# Substitutions in a nanobody against a Variovorax polyhydroxyalkanoic acid system family protein

Target sequence, possibly a single domain of the protein: MSEIHIERNHTLGIERAREVARGWLTKVESEYGMDCKYSEGWVSDTAKFSRPGADGTLRVTEDNFSLRMTLGFLMESYTRQIEEQITRNLDELLGDADKSG

Starting nanobody (VHH): QVQLQESGGGLVQAGGSLRLSCAASGRTSGLAVMGWFRQAPGKEREFVTAIQLRDGDTNYADSVKGRFTISRDNAKNTAYLQMNSLKPEDTAVYYCAGLSVILIGGIRWDEYWGQGTQVTVSS

A model of the two together, with the target as the first chain:
């Protein structure tokens, strides 16, 4: 079992962060075939995503994204590659959100 | 799509040995990992072992280290599980699993599963 942890600060505020997170979750669902659920909360939002071999959570606040993902043993040798791709995807979405305002 | 077919399950006395095979067919060009999981009655499916098909790197659950050995024959698209020093707690349905990985345009993966083969270890 392998764990990925990615954290990113942002200045979007909660409403914009929700839009970015939901977009990211849609991409995760379509590109990785994951089952995804998004829950809004008082302090933070939580996006959960899973499929056989991978489970994860994205915590969303007004100024932070915190991703934790656990990979099954079949995926263990690909942990770095998955981490790099997920990091790139998140950074692209954050960059796009800043530009489109 | 990849199809996985297990063989070699059966009944064996404690302390005995058994060898499982898993043959992969179909679109195997992207197949990168093969492995074994097992599920005892009333329990969750658990990881046993996996092998990276390109470099032969292996990983084992602690409960089987030193007793089980995974290997592969890439020419036959087949993985093998040699199970030695079997214990009654090794009794389970053993599932072959495969992982296809495609790195073009990003990382995409698919898991494939066999239908399982029963291994029963008697006292």
């Amino acid at each position: 079992m392998s764990e990925i942890h990615i954290e990113r600060n942002h200045t979007l505020g909660i409403e914009r962060a929700r839009e970015v997170a939901r977009g990211w979750l849609t991409k995760v669902e379509s590109e990785y075939g994951m089952d995804c659920k998004y829950s809004e909360g008082w302090v933070s939002d939580t996006a959960k995503f899973s499929r056989p071999g991978a489970d994860g959570t994205l915590r969303v606040t007004e100024d932070n994204f915190s991703l934790r993902m656990t990979l099954g043993f079949l995926m263990e040798s690909y942990t770095r590659q998955i981490e790099e791709q997920i990091t790139r995807n998140l950074d692209e979405l954050l960059g796009d959100a800043d530009k489109s305002g | 799509q990849v199809q996985l077919q297990e063989s070699g399950g059966g009944l064996v006395q404690a302390g005995g040995s058994l060898r499982l095979s898993c043959a992969a067919s179909g679109r195997t060009s992207g197949l990168a990992v093969m492995g074994w999981f097992r599920q005892a009655p009333g329990k969750e499916r658990e990881f046993v072992t996996a092998i990276q098909l390109r470099d032969g790197d292996t990983n084992y659950a602690d409960s089987v280290k030193g007793r089980f050995t995974i290997s592969r024959d890439n020419a036959k698209n087949t993985a093998y599980l040699q199970m030695n020093s079997l214990k009654p707690e090794d009794t389970a349905v053993y599932y072959c699993a495969g992982l296809s990985v495609i790195l073009i345009g990003g990382i995409r993966w698919d898991e494939y599963w066999g239908q399982g083969t029963q291994v029963t270890v008697s006292s």

The target site spans helical residues (S30 to Y32, F73 to E76, Q81, I82, Q85), strand residues (R51, A54) and loop residues (M34, P52, G53, S77, Y78). Numbering is sequential along each chain and follows no antibody scheme.

All structures and binding effects here are computed, not measured. The starting nanobody, which cannot be placed reliably on the target, is the initial running best.

## 1. M34F and A97M

Together, M34F in CDR1 and A97M in CDR3 are predicted to be affinity-neutral. Both add nonpolar bulk, but the binder still has no dependable pose. Neither is kept.

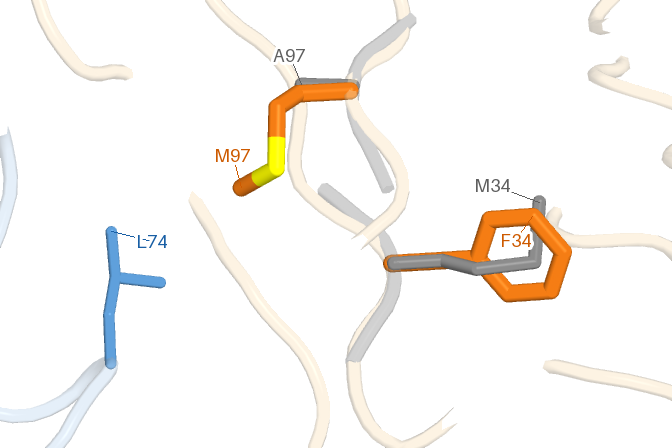
A97M and M34F near target L74, with the old binder laid onto the new pose and, as in all close-ups, old side chains gray, new ones orange and target residues blue. Dashes in these pictures mark polar contacts in a single prediction; the description keeps to bonds found in a majority of the models.

## 2. L99Q

The binder with L99Q is predicted to underperform the running best. A polar amide replaces a hydrophobic CDR3 side chain, but with neither version placed reliably, contacts cannot explain the loss. Leucine stays.

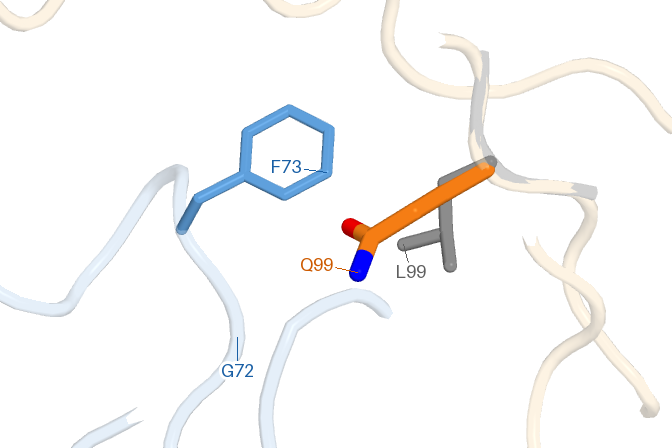
L99Q near target G72 and F73, with the old binder laid onto the new pose.

## 3. G106L and I107V

Variant G106L with I107V is modelled as a compromised binder. It restricts a flexible CDR3 glycine and shortens the neighboring side chain. The pose remains uncertain, the two effects cannot be separated, and both substitutions are dropped.

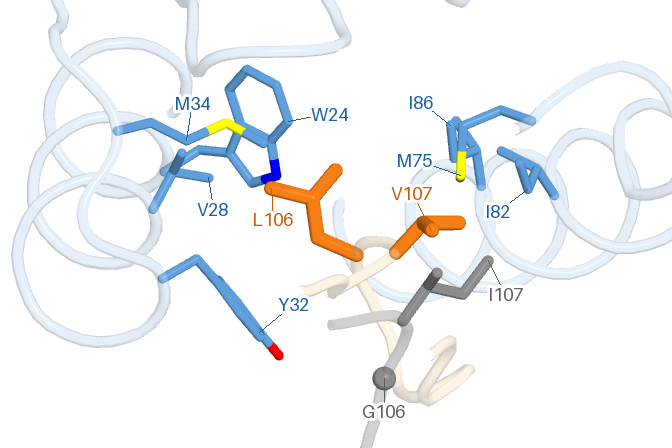
I107V and G106L near target residues including Y32, M75 and I82, with the old binder laid onto the new pose.

## 4. V101K

V101K is predicted to reduce affinity and is discarded. It puts a long, charged side chain into a hydrophobic stretch of CDR3, though there is no trustworthy pose to show why that costs anything.

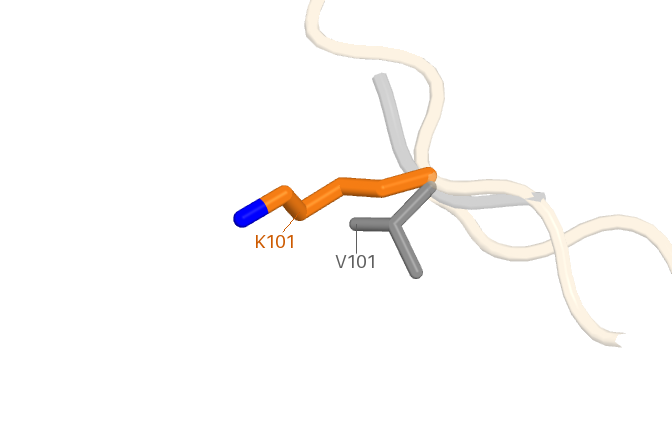
V101K, with the old binder laid onto the new pose and no target residue close enough to draw.

## 5. V101I

The binder with V101I roughly matches the running best in predicted binding. Isoleucine preserves valine's branched, nonpolar character, which may be why it is tolerated where lysine is not. The pose is still unresolved, and valine stays.

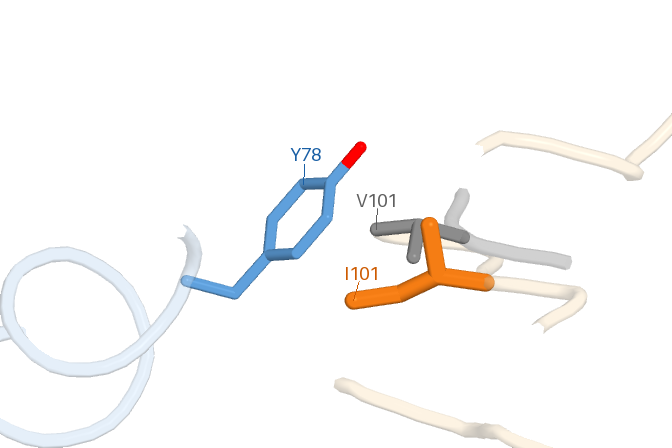
V101I beside target Y78.

## 6. V33M and L103K

Variant V33M with L103K behaves as a poorer binder in the prediction. It lengthens a CDR1 side chain and adds charge to CDR3, without yielding a pose that could explain the result. Neither is retained.

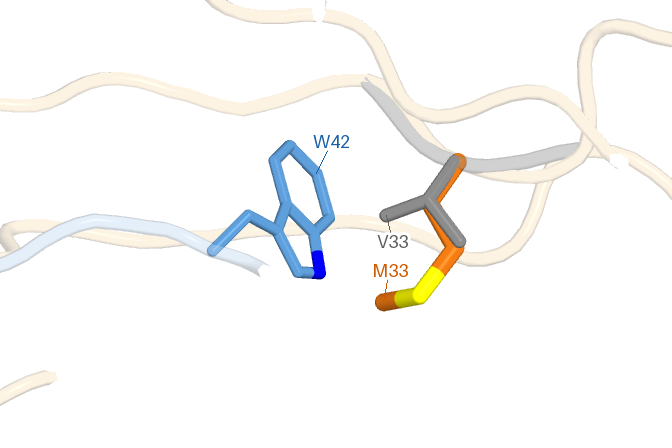
V33M near target W42, with the old binder laid onto the new pose.

## 7. E111V

E111V produces a large predicted gain in affinity. The binder now takes a well-defined pose, with V111 in CDR3 resting against target P52. Proline offers a nonpolar ring and no hydrogen-bond donor, so a likely reading is that valine can sit where burying a carboxylate would be costly. This variant becomes the running best.

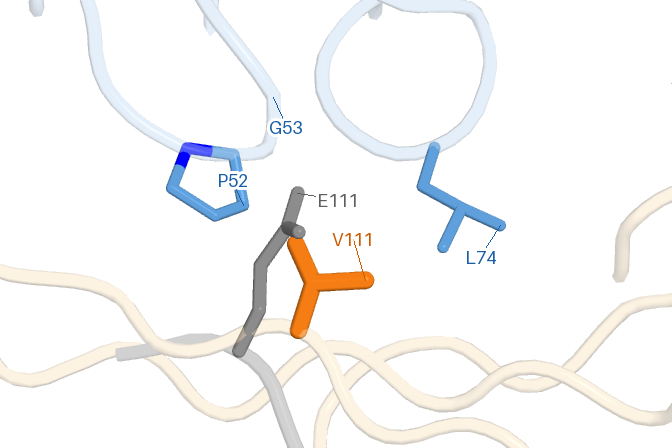
E111V with target P52, G53 and L74.

## 8. L99E and V101N

The binder with L99E and V101N is predicted to fall far below the running best. Binder L99 lies against target L74, M75 and Y78, and binder V101 also meets Y78. With an acid and an amide in their places, the defined pose disappears. This hydrophobic patch probably rejects polar groups, in keeping with L99Q and V101K. The pair is discarded.

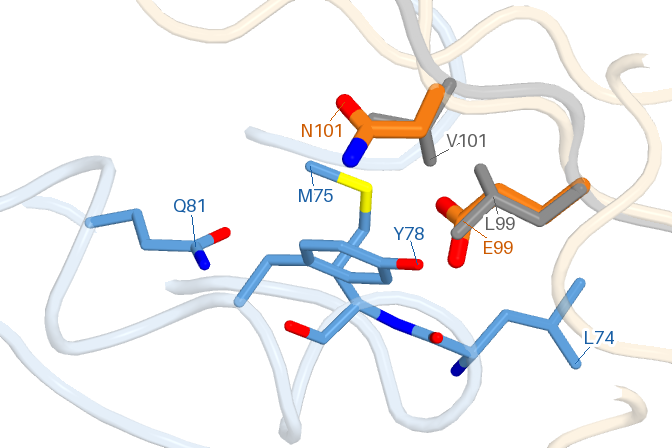
L99E and V101N near target L74, M75, Y78 and Q81, with the variant laid onto the earlier design's pose.

## 9. A97S

Variant A97S is modelled as a severely compromised binder. Binder A97 only grazes target L74, yet serine leaves no reliable pose. A hydroxyl may be poorly accommodated beside that leucine, although so light a contact does not explain so large a loss. Alanine stays.

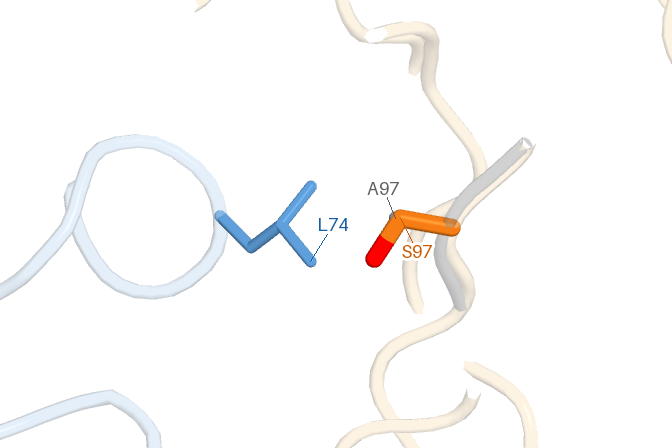
A97S near target L74, with the variant laid onto the earlier design's pose.

## 10. N59Y and A97Q

N59Y with A97Q is predicted to lower affinity. In CDR2, N59 hydrogen-bonds to target E76, whereas tyrosine merely brushes target S77. Binder Q97 makes fuller contact with target L74, as do binder V33, F47 and A50. The lost hydrogen bond, or an amide beside leucine, may outweigh that extra packing. Both are dropped.

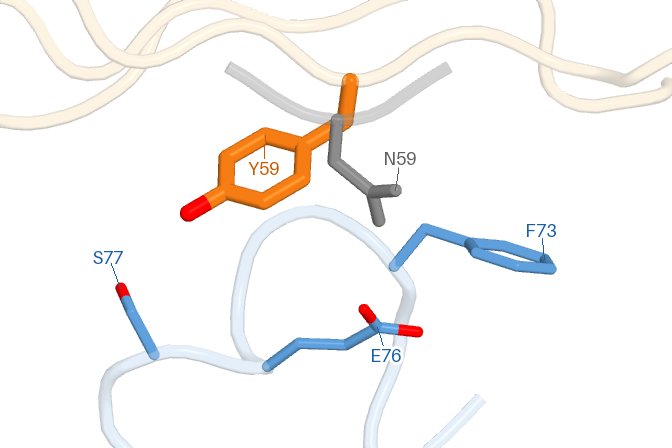
N59Y with target F73, E76 and S77.

## 11. G98M and V101L

The binder with G98M and V101L is expected to underperform the running best. Like the glycine, M98 only skims target L74, while L101 keeps target Y78 and reaches I82. Binder L31, V33 and Q52 gain packing against target Y78, L74 and S77, respectively, but binder L99 loses Y78. That rearrangement may be the cost, though the contacts do not settle it. Neither is kept.

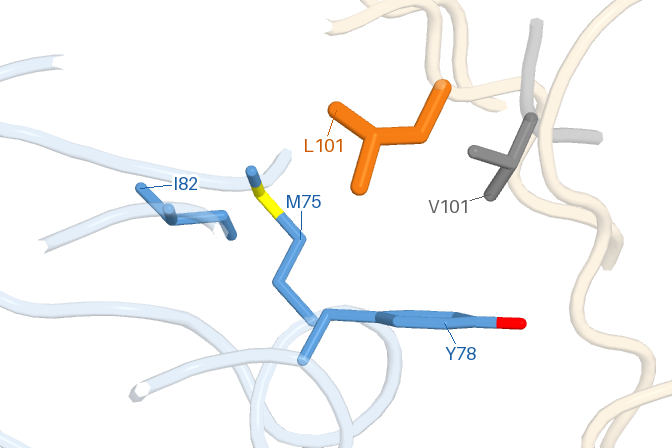
V101L with target M75, Y78 and I82.

## 12. V33M and R108L

Variant V33M with R108L behaves as a far weaker binder in the model. Binder V33 sits lightly against target L74 and Y78, and binder R108 lies against target Y32. After the substitutions, the pose is no longer dependable. Arginine's long side chain may suit that tyrosine better than leucine does, but methionine could also contribute. Both are rejected.

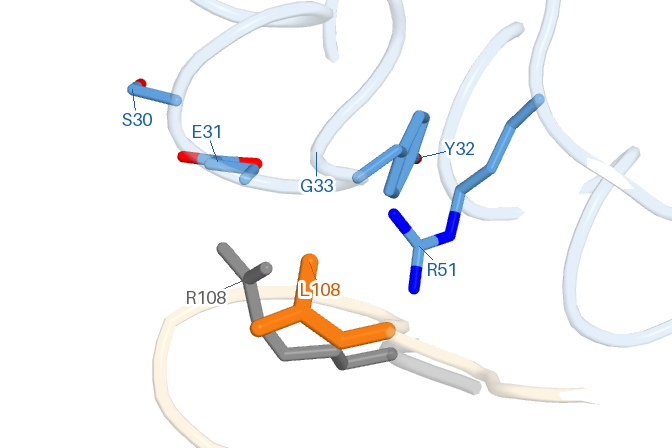
R108L with target S30, E31, Y32, G33 and R51.

## 13. G106Q

G106Q is predicted to leave affinity about the same. Glycine's marginal contact with target Q85 becomes fuller packing by glutamine. Contact with this polar side chain apparently earns little, or is offset by lost backbone freedom. Glycine stays.

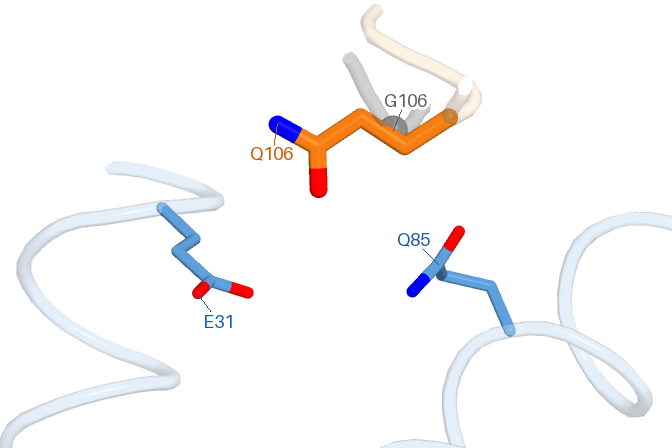
G106Q with target E31 and Q85.

## 14. L99V and I107S

The binder with L99V and I107S is predicted to trail the running best by a wide margin. Binder L99 spans target L74, M75 and Y78, while binder I107 contacts target I82 and hydrogen-bonds through its backbone to target Q85. The smaller replacements leave no defined pose, probably because they remove hydrophobic surface. Neither carries forward.

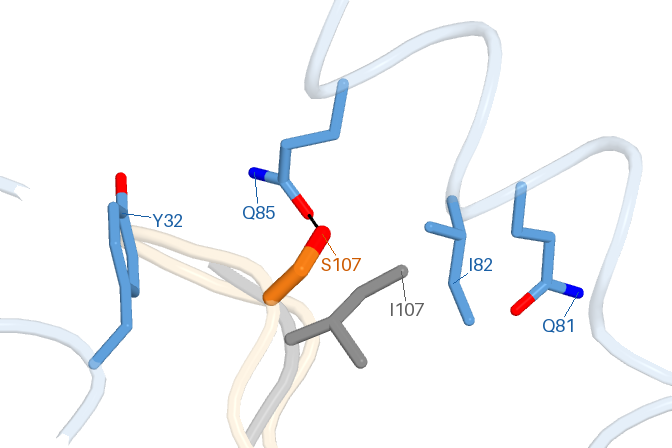
I107S with target Y32, Q81, I82 and Q85.

## 15. N59R and L99Y

Variant N59R with L99Y is modelled as a much poorer binder. The pose becomes uncertain, so neither N59's hydrogen bond to target E76 nor L99's hydrophobic contacts can be counted on. Tyrosine may be too bulky for leucine's place, and arginine too long despite the nearby acid. The pair is dropped.

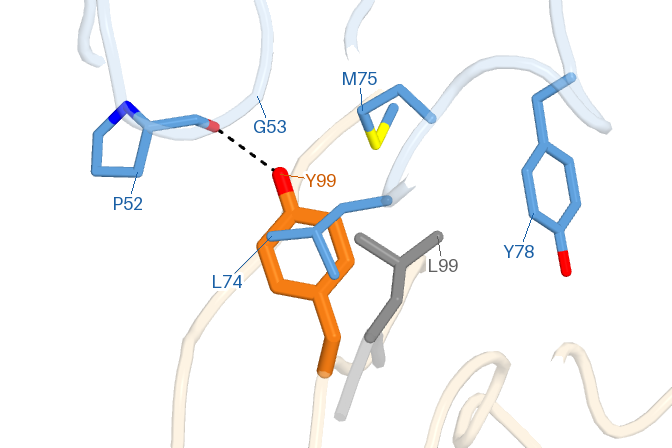
L99Y with target P52, G53, L74, M75 and Y78.

## 16. R108F and V111M

R108F with V111M is a predicted affinity-reducing change. Position 108 shifts from target Y32 to E31, and M111 keeps target P52 while reaching L74. Binder I107 and W109 gain contact with target Y32. Despite this added packing, replacing a positive charge with a nonpolar ring beside glutamate may be unfavorable, although methionine's share is unknown. Neither is retained.

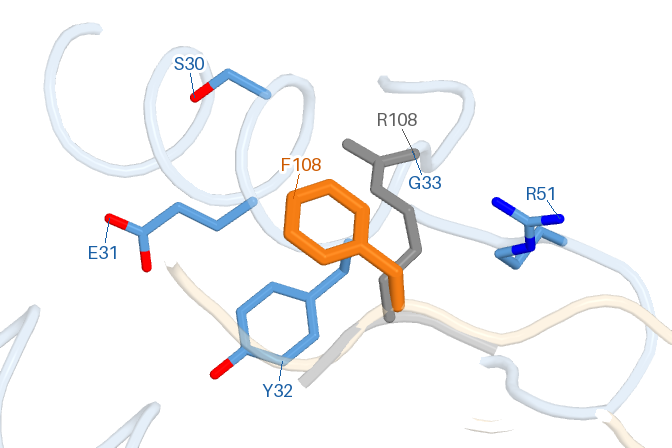
R108F with target S30, E31, Y32, G33 and R51.

## 17. V33M and R108E

The binder with V33M and R108E is predicted to bind less well than the running best. M33 settles against target Y78, which valine only grazes, but E108 gives up target Y32 and finds no lasting partner. Repulsion from target E31 is plausible. Neither V33M nor any replacement of R108 has been tested alone, so the blame is uncertain. Both are discarded.

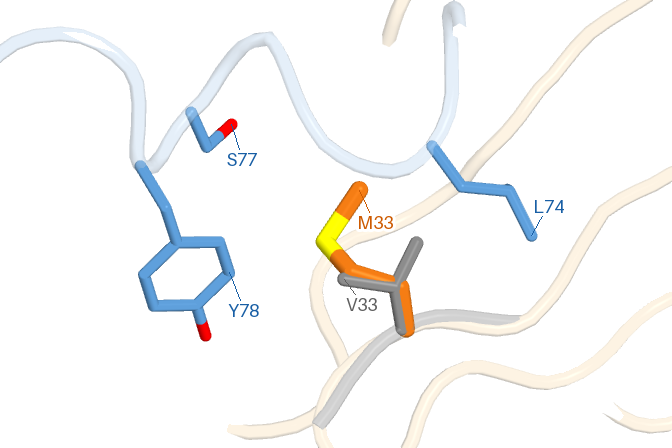
V33M with target L74, S77 and Y78.

## 18. V101I and L103F

Variant V101I with L103F is modelled as an improved binder. I101 keeps the contact with target Y78. Where L103 only brushes target Q81, phenylalanine lies against both Q81 and Y78, plausibly covering more of the tyrosine ring. Binder I107 also gains packing with target Y32 and a backbone-to-backbone hydrogen bond with E31, while binder R108 hydrogen-bonds to the backbone of target S30.

V101I alone is neutral in variant 5, but that background lacks a defined pose, so phenylalanine cannot take sole credit. Both enter the running best.

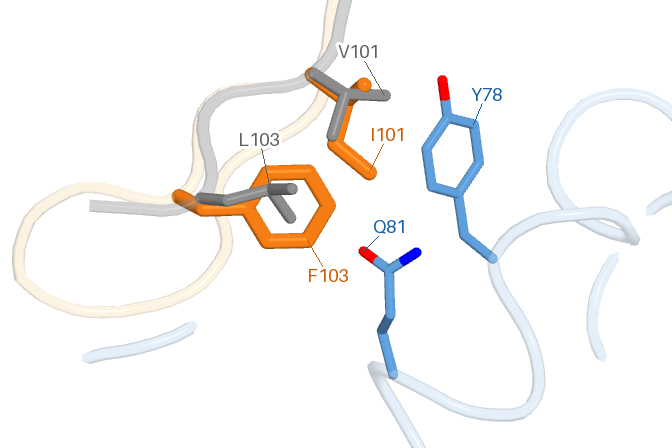
L103F and V101I with target Y78 and Q81.

## 19. A50V and D110W

A50V with D110W is predicted to enhance affinity. In CDR2, valine turns alanine's glancing contact with target L74 into real packing, and binder V111 now reaches L74 too. D110 forms a salt bridge with target R51, which tryptophan only grazes. Better enclosure of L74 may outweigh the lost charge pair, though neither substitution is isolated. Both are kept.

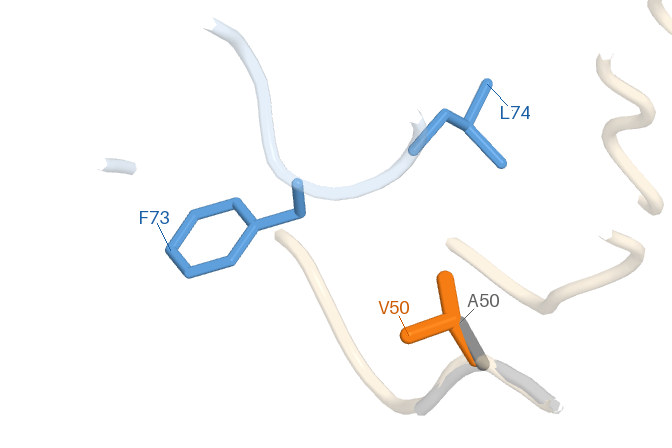
A50V with target F73 and L74.

## The resulting design

The best design overall carries A50V, V101I, L103F, D110W and E111V. It has a confidently modelled interface and is predicted to bind far better than the start.

Final sequence: QVQLQESGGGLVQAGGSLRLSCAASGRTSGLAVMGWFRQAPGKEREFVTVIQLRDGDTNYADSVKGRFTISRDNAKNTAYLQMNSLKPEDTAVYYCAGLSIIFIGGIRWWVYWGQGTQVTVSS

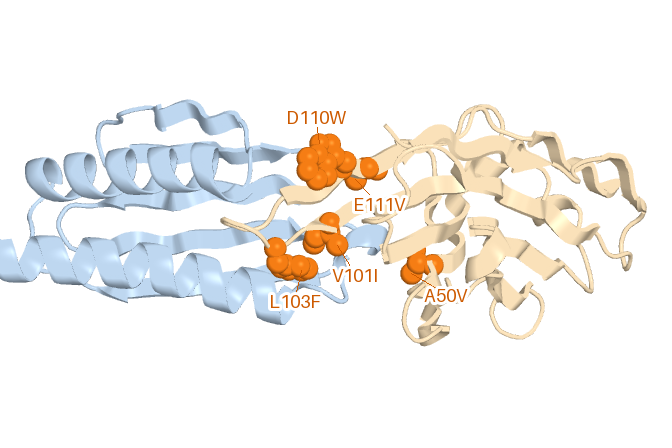
The whole final complex, with the target pale blue, the binder pale orange and side chains that differ from the start as orange spheres.

## What this target wants from a binder

The predictions favor nonpolar cover for target L74, M75 and Y78. Binder V33, F37, V50, A97, L99 and V111 surround L74, with framework F47 against neighboring F73. Binder L99, I101 and F103 cover Y78. The preferred side chains are alanine at 97, leucine at 99, a branched aliphatic at 101 and, in that company, an aromatic at 103. The clearest single gain comes from valine replacing glutamate at 111, beside target P52.

Further along CDR3, hydrophobic I107 meets target Y32, I82 and Q85. Binder W109, never varied, contacts target Y32, M34, R51, A54 and M75 and forms hydrogen bonds with R51 and P52. The polar contacts to preserve are binder Q52 with target S77, binder N59 with target E76, and binder R108 with the backbone of target S30. The salt bridge from binder position 110 appears dispensable, at least alongside A50V.

The predictions argue against polar or charged side chains at binder positions 97, 99, 101 and 111. With less certainty, since the evidence comes from paired substitutions, they disfavor resizing L99, shrinking I107, replacing N59 or R108, and methionine at 33. Extra contact alone is no guarantee of better predicted binding, particularly when it displaces an existing interaction.